How does a protein grip a surface where acidic and basic side chains lie among nonpolar patches and exposed backbone? Any polar group it covers gives up water and needs a new partner. That is the problem a nanobody faces on this target, a WYL domain-containing protein from Sphingomonadales. Structures and binding changes alike come from a computational model, and none is measured.

The target sequence: MLFENDNGAETALREGIARKRCVSAVYNKRTVIVAPHQMFERHGDLFVRGVTVEIDGQKPREAKMGTFKLAGLKDVEITRKLFRPQADLLAAAEPHAADNVLTAVS

The starting nanobody: QVQLVESGGGSAQPGGSLRLSCAVSGSIFSIYSMGWFRQAPGKQRELVARINSIIGTINYADSVKGRFTISRDNGWNTVYLQSNSLKPEDSAVYYCNVRGWGGDSEPIRKYWGQGTQVTVSS

Numbering runs sequentially along each chain, without an antibody scheme. Every change is to the nanobody, and each round is compared with the parent, the best design so far.

How do Asn52→Met and Lys110→His alter the interaction with the target? It is predicted to be greatly diminished, and no reliable complex emerges. In the parent, Asn52 in CDR2 hydrogen-bonds to the backbone of target Ile78, and Lys110 in CDR3 to target Thr31. Methionine lacks the amide and histidine lacks lysine's reach, so either could be responsible.

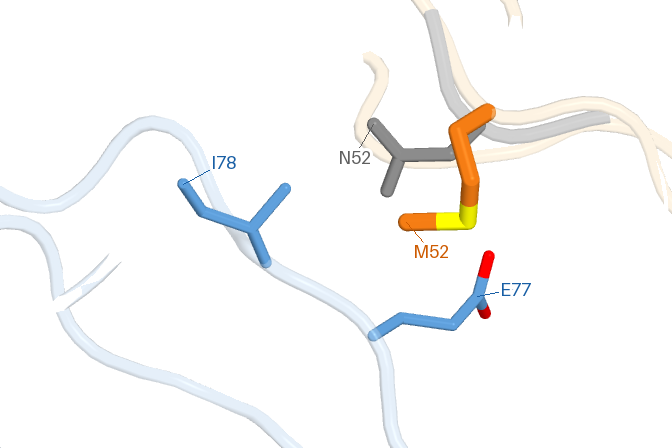
Asn52→Met, laid onto the parent's pose near target Glu77 and Ile78, with the old side chain gray, the new one orange and target residues blue. In every panel, a dashed line is a polar contact in that particular model; a bond that most other predictions lack is treated as absent in the text.

Are Tyr32→His and Ser53→Phe a good or a bad idea for binding? A bad one, by the prediction: binding drops. Tyr32 in CDR1 lies against target Ser24, Glu77 and Thr79. The smaller histidine keeps Thr79 and engages Arg80 but leaves Ser24 and Glu77, which may explain the loss. Phe53 in CDR2, like serine, only grazes Arg80.

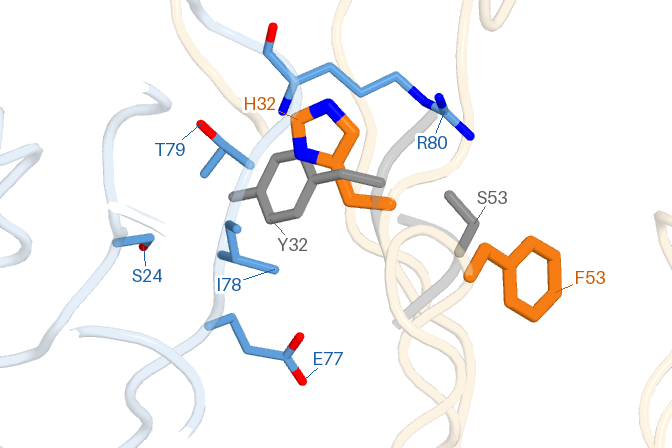
Tyr32→His and Ser53→Phe with target Ser24, Glu77 and Arg80.

Should a design with Ile54→Val and Gly103→Glu get priority? Yes, predicted binding rises, and it becomes the parent. Val54 in CDR2 keeps isoleucine's packing on target Ile78, Thr79 and Arg80, while position 103 in CDR3 has no lasting contact either way. The nanobody's Ser53 now hydrogen-bonds to Arg80 through side chain and backbone, and its Asp104 forms a backbone hydrogen bond with target Lys81. The loops may settle more closely, though neither change can be credited alone.

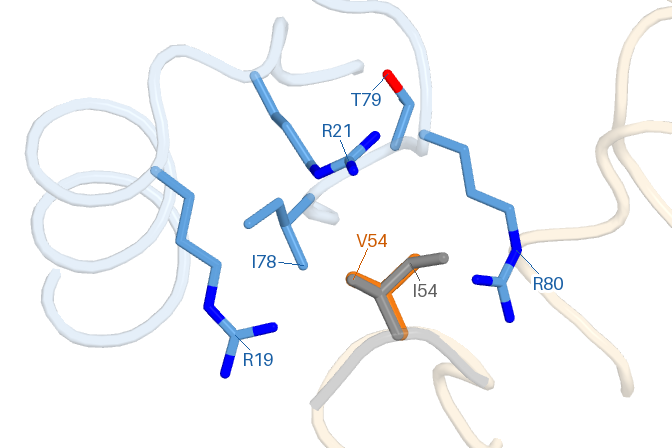
Ile54→Val with target Ile78, Thr79 and Arg80.

What do Tyr32→Ala, Arg50→Ile, Ser53→Asp and Thr57→Tyr do to the interaction? The model weakens it sharply and finds no convincing fit. Alanine removes the ring that covers target Glu77 and Thr79 and hydrogen-bonds to Ser24. Isoleucine cannot replace the salt bridges from Arg50 in CDR2 to target Asp75 and Glu77. These losses seem likelier causes than the changes at Ser53, beside target Arg80, or Thr57, which only brushes target Thr11.

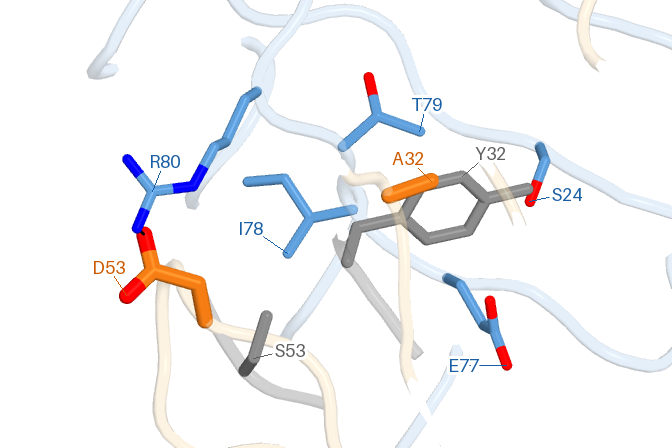
Tyr32→Ala and Ser53→Asp with target Ser24, Glu77 and Arg80.

Tyr32→Trp with Ser53→Tyr: good idea or bad? Bad, as computed binding falls. Tryptophan keeps tyrosine's packing and extends it to target Arg80, but loses the hydrogen bond to Ser24. Tyr53 gives up serine's bonds to Arg80. New hydrogen bonds from the nanobody's Asn52 to target Glu77 and from its Val54 backbone to target Arg19 apparently do not compensate.

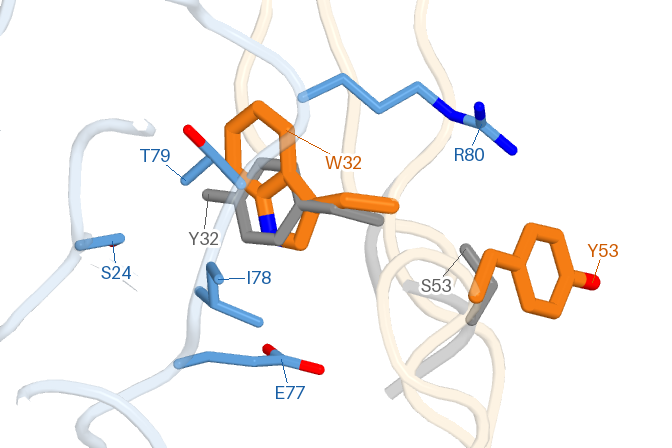
Tyr32→Trp and Ser53→Tyr with target Ser24, Thr79 and Arg80.

Are Ser33→Trp and Trp101→Phe worth prioritizing? No, predicted binding falls steeply, and the nanobody cannot be placed reliably. Ser33 in CDR1 hydrogen-bonds to target Glu77, where a bulky indole may not fit. Trp101 in CDR3 rests on target Ile33, Thr79 and Lys81, and phenylalanine offers less surface. This round cannot separate the effects.

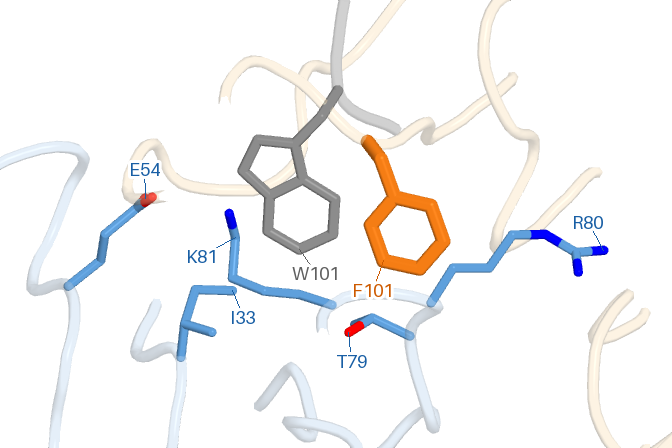
Trp101→Phe, laid onto the parent's pose near target Ile33, Thr79 and Lys81.

How does the interaction respond to Ser33→Arg and Trp101→Ile? It is predicted to be much weaker, with no dependable pose. Arginine complements the charge of target Glu77 but is far longer than the serine bonded there, so crowding is plausible. Isoleucine also removes the flat ring lying on target Ile33, Thr79 and Lys81.

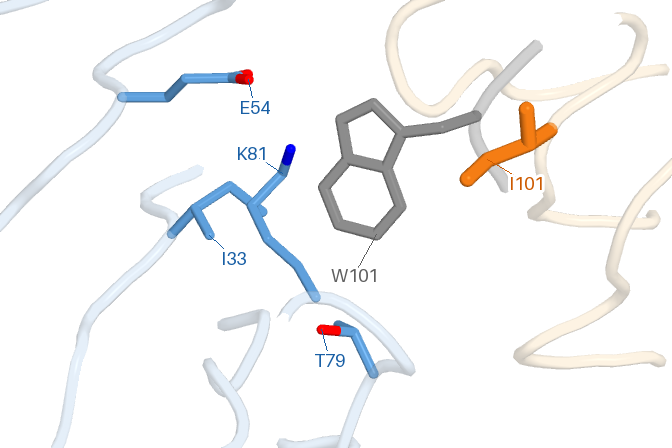
Trp101→Ile, laid onto the parent's pose near target Ile33, Thr79 and Lys81.

Is it a good idea to combine Tyr32→Arg, Ile55→Met, Arg99→His and Trp101→Val? Not in the model, where binding drops heavily and the pose is unresolved. Both aromatic rings flanking target Thr79 disappear. Mostly neutral histidine is a poor substitute for Arg99 in CDR3, which pairs with target Asp75 and Glu77, and methionine reshapes the CDR2 contact with target Glu15 and Ile78. Any of these could contribute.

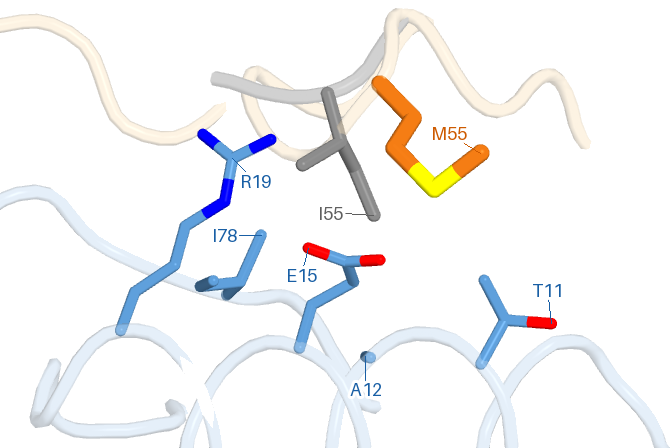
Ile55→Met, laid onto the parent's pose near target Glu15, Arg19 and Ile78.

Should Ile31→Phe, Ser53→Asp, Arg99→Lys and Ile108→Leu move up the list of designs to make? Yes, predicted binding rises, and this is the new parent. Asp53 trades serine's hydrogen bonds for a salt bridge with target Arg80. Phe31 in CDR1 and Leu108 in CDR3 keep their backbone bonds to target Arg80 and Glu54, respectively. Yet Leu108 loses packing on target Ile33, and Lys99 bridges only to Glu77, so the contacts do not clearly explain the gain.

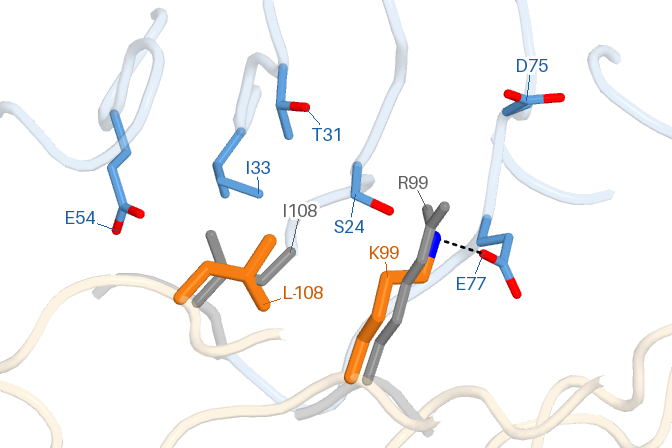
Ile108→Leu and Arg99→Lys with target Ile33, Glu54, Asp75 and Glu77.

What effect do Ser30→Gly, Phe31→Ile, Val54→Glu and Ile55→Leu have on the interaction? It is predicted to be severely diminished, with no credible complex. Ser30 only skims target Arg80, Ile31 is a residue that earlier parents carry, and leucine keeps position 55 nonpolar. Suspicion falls on the new glutamate, which puts a charge where valine packs against target Ile78, Thr79 and Arg80.

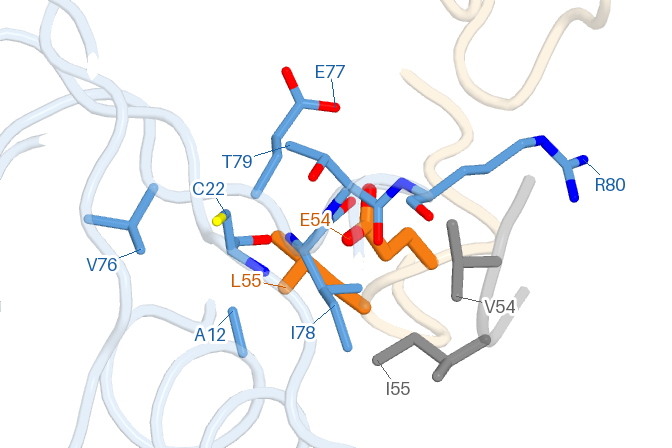
Val54→Glu and Ile55→Leu, laid onto the parent's pose near target Ile78, Thr79 and Arg80.

Good idea or bad: Asn52→Leu with Ser105→Thr? Bad, the model suggests, since binding falls sharply and no pose is convincing. Ser105 in CDR3 has no stable target contact. Leucine resembles asparagine in size but cannot hydrogen-bond to the backbone of target Ile78, so that missing bond is the likelier cause.

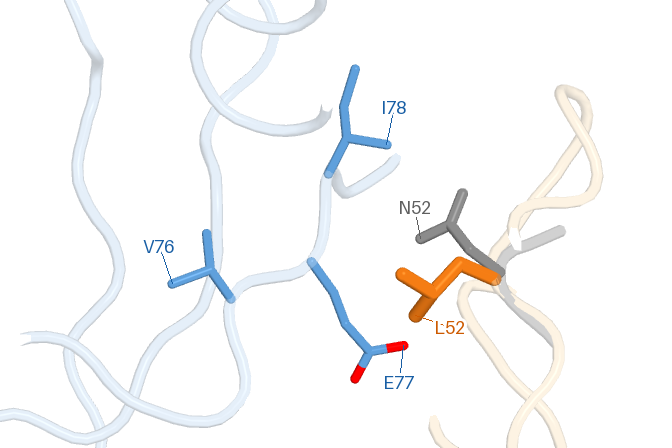
Asn52→Leu, laid onto the parent's pose near target Val76, Glu77 and Ile78.

Do Phe31→Tyr, Ser33→Ala, Ile55→Val and Leu108→Met deserve priority? No, predicted binding is far lower. Ala33 lacks the hydroxyl that bonds to target Glu77, and the shorter Val55 keeps target Ile78 but loses Glu15. Tyr31 and Met108 preserve their backbone bonds, and Met108 adds packing on target Ile33, which points toward the trimmed side chains at 33 and 55.

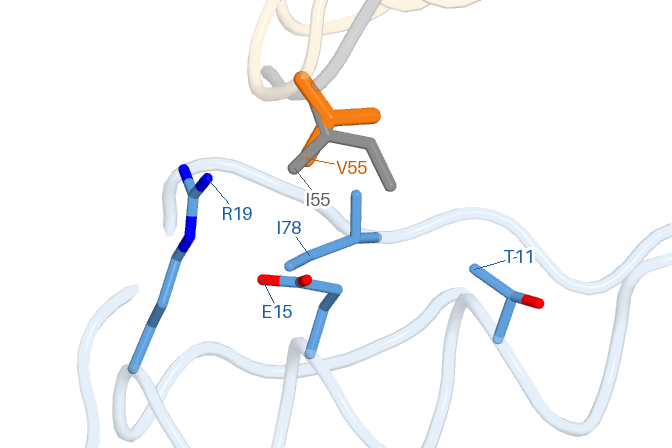
Ile55→Val with target Glu15 and Ile78.

How do Val54→Phe and Asp104→Tyr affect the interaction? The computed interaction is diminished. Phe54 reaches target Arg19 and Arg21 and keeps Ile78 and Arg80, but leaves Thr79. Its neighbor Ile55 loses target Glu15, as though the ring displaces the loop. Tyr104 also forfeits the backbone bond to target Lys81.

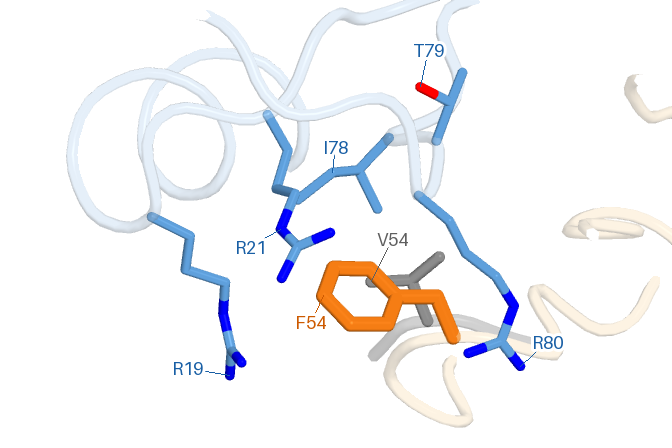
Val54→Phe with target Arg19, Arg21, Ile78, Thr79 and Arg80.

Are Asn52→Leu, Ser105→Tyr, Glu106→Gln and Pro107→Asp a good idea together? They look like a bad one, with a large predicted drop and no settled pose. The amide that bonds to target Ile78 is again gone. In CDR3, Ser105 and Glu106 contribute little contact, but replacing Pro107, which rests on target Gly57, may loosen the loop.

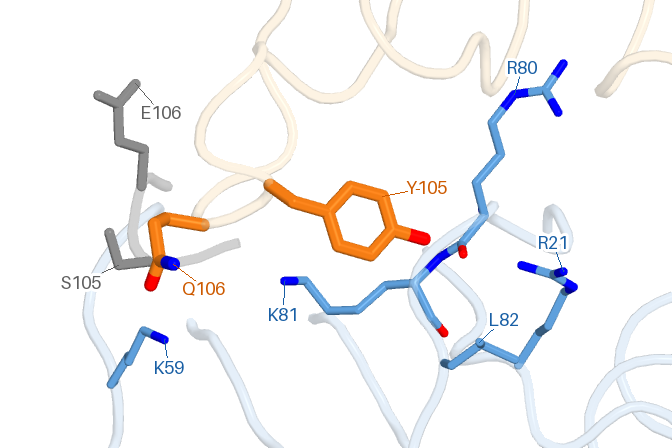
Ser105→Tyr and Glu106→Gln, laid onto the parent's pose near target Lys59, Arg80 and Lys81.

Would you prioritize Phe29→Pro with Asp53→Ser? Yes, binding is predicted to rise, and both pass into the new parent. Ser53 exchanges the salt bridge with target Arg80 for side-chain and backbone hydrogen bonds. Position 29 has no steady target contact before or after, though proline might stiffen CDR1. Either could help, so this does not establish that serine beats aspartate.

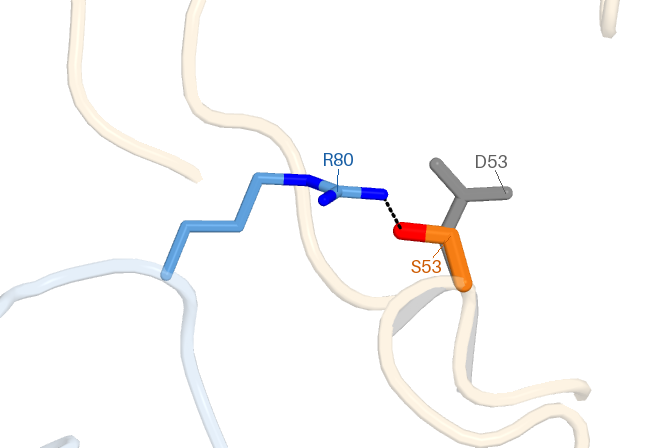
Asp53→Ser with target Arg80.

What happens to the interaction with Tyr32→Asn and Asn59→Leu? It is predicted to weaken greatly. Asn32 hydrogen-bonds to target Glu77 and the backbone of Ile78 and Arg80, but abandons Ser24 and the packing on Glu77. The nanobody's Ser53 loses its backbone bond to Arg80, and its Trp101 leaves target Ile33. Position 59 is marginal with either residue, so new polar bonds seem a poor replacement for the ring.

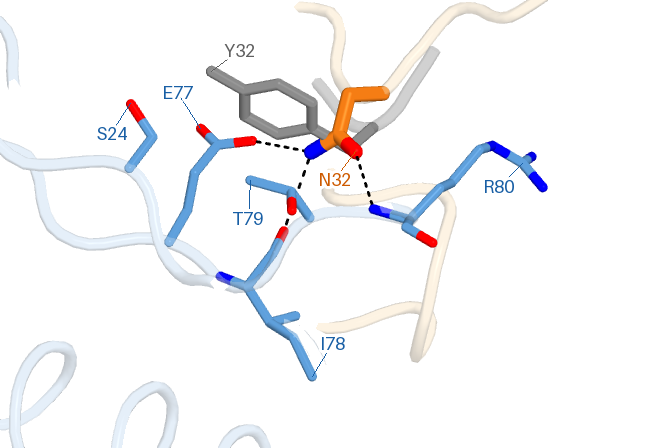
Tyr32→Asn with target Ser24, Glu77, Ile78 and Arg80.

Asn59→His plus Trp101→Phe: a good idea or a bad one? Neither, as predicted binding holds about steady. His59 gives up faint contact with target Asn7 and Gly8. Phe101 loses tryptophan's hydrogen bond to target Glu54 but retains the packing on Ile33, Thr79 and Lys81. That tolerance suggests Ser33→Trp is the main trouble in the earlier round with Phe101, although the parents differ.

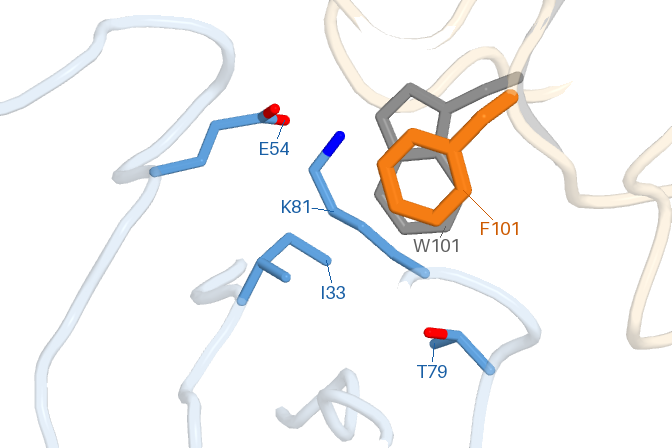
Trp101→Phe with target Ile33, Glu54, Thr79 and Lys81.

Is there reason to prioritize Ile55→Leu and Ile58→Thr? None in particular, since modelled binding is essentially unchanged. Leucine, unlike valine, still spans target Glu15 and Ile78, and position 58 makes no lasting contact. This adds to the suspicion of Val54→Glu in the earlier round with Leu55.

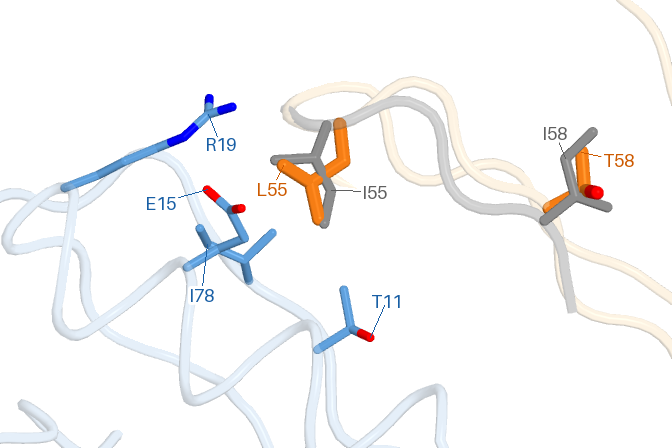
Ile55→Leu and Ile58→Thr with target Glu15 and Ile78.

How do Asn59→Leu and Pro107→Leu alter the interaction? They leave it about the same in the prediction. Leu59 packs on target Asn7 and Asp75, while Leu107 adds target Glu54 and Lys59 to proline's contact with Gly57. New salt bridges join the nanobody's Lys99 to Asp75 and its Glu106 to Lys59. Meanwhile its Arg50 loses packing on Asp75 and its Asp104 lets go of target Lys81, so gains and losses may cancel.

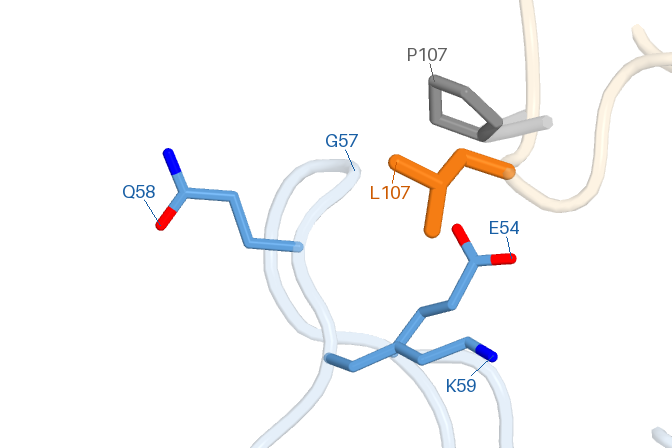
Pro107→Leu with target Glu54, Gly57 and Lys59.

The best design overall is therefore the standing parent, carrying Phe29→Pro, Ile31→Phe, Ile54→Val, Arg99→Lys, Gly103→Glu and Ile108→Leu. It is predicted to bind far better than the start, and its interface is modelled with confidence.

Its sequence: QVQLVESGGGSAQPGGSLRLSCAVSGSIPSFYSMGWFRQAPGKQRELVARINSVIGTINYADSVKGRFTISRDNGWNTVYLQSNSLKPEDSAVYYCNVKGWGEDSEPLRKYWGQGTQVTVSS

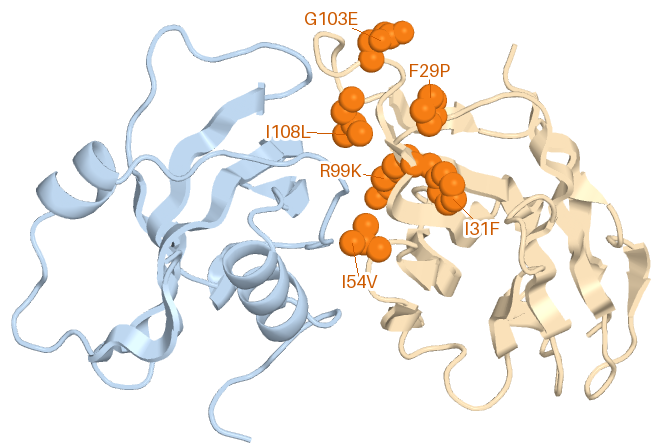
The final complex, with the target pale blue, the nanobody pale orange and side chains that differ from the start as orange spheres.

What does this target want from a binder? The predictions favor close complementarity to its stretch from Asp75 to Lys81, though changes made in groups leave each position's role an inference. The nanobody's Arg50 and a basic residue at 99 meet the acidic end, with Ser33 bonding to target Glu77. Asn52 supplies an amide for the backbone of target Ile78, and serine or aspartate at 53 engages target Arg80.

Around this polar core, the predictions favor tyrosine at nanobody position 32, a compact valine at 54, isoleucine or leucine at 55, and tryptophan or phenylalanine at 101. Backbone bonds from positions 31 and 108 complete the grip, while 58, 59 and 107 accept some variation. They disfavor replacing Tyr32 or Ser33, nonpolar residues at 50 or 52, rings at 53, charge or bulk at 54, a shorter side chain at 55, and loss of the ring at 101.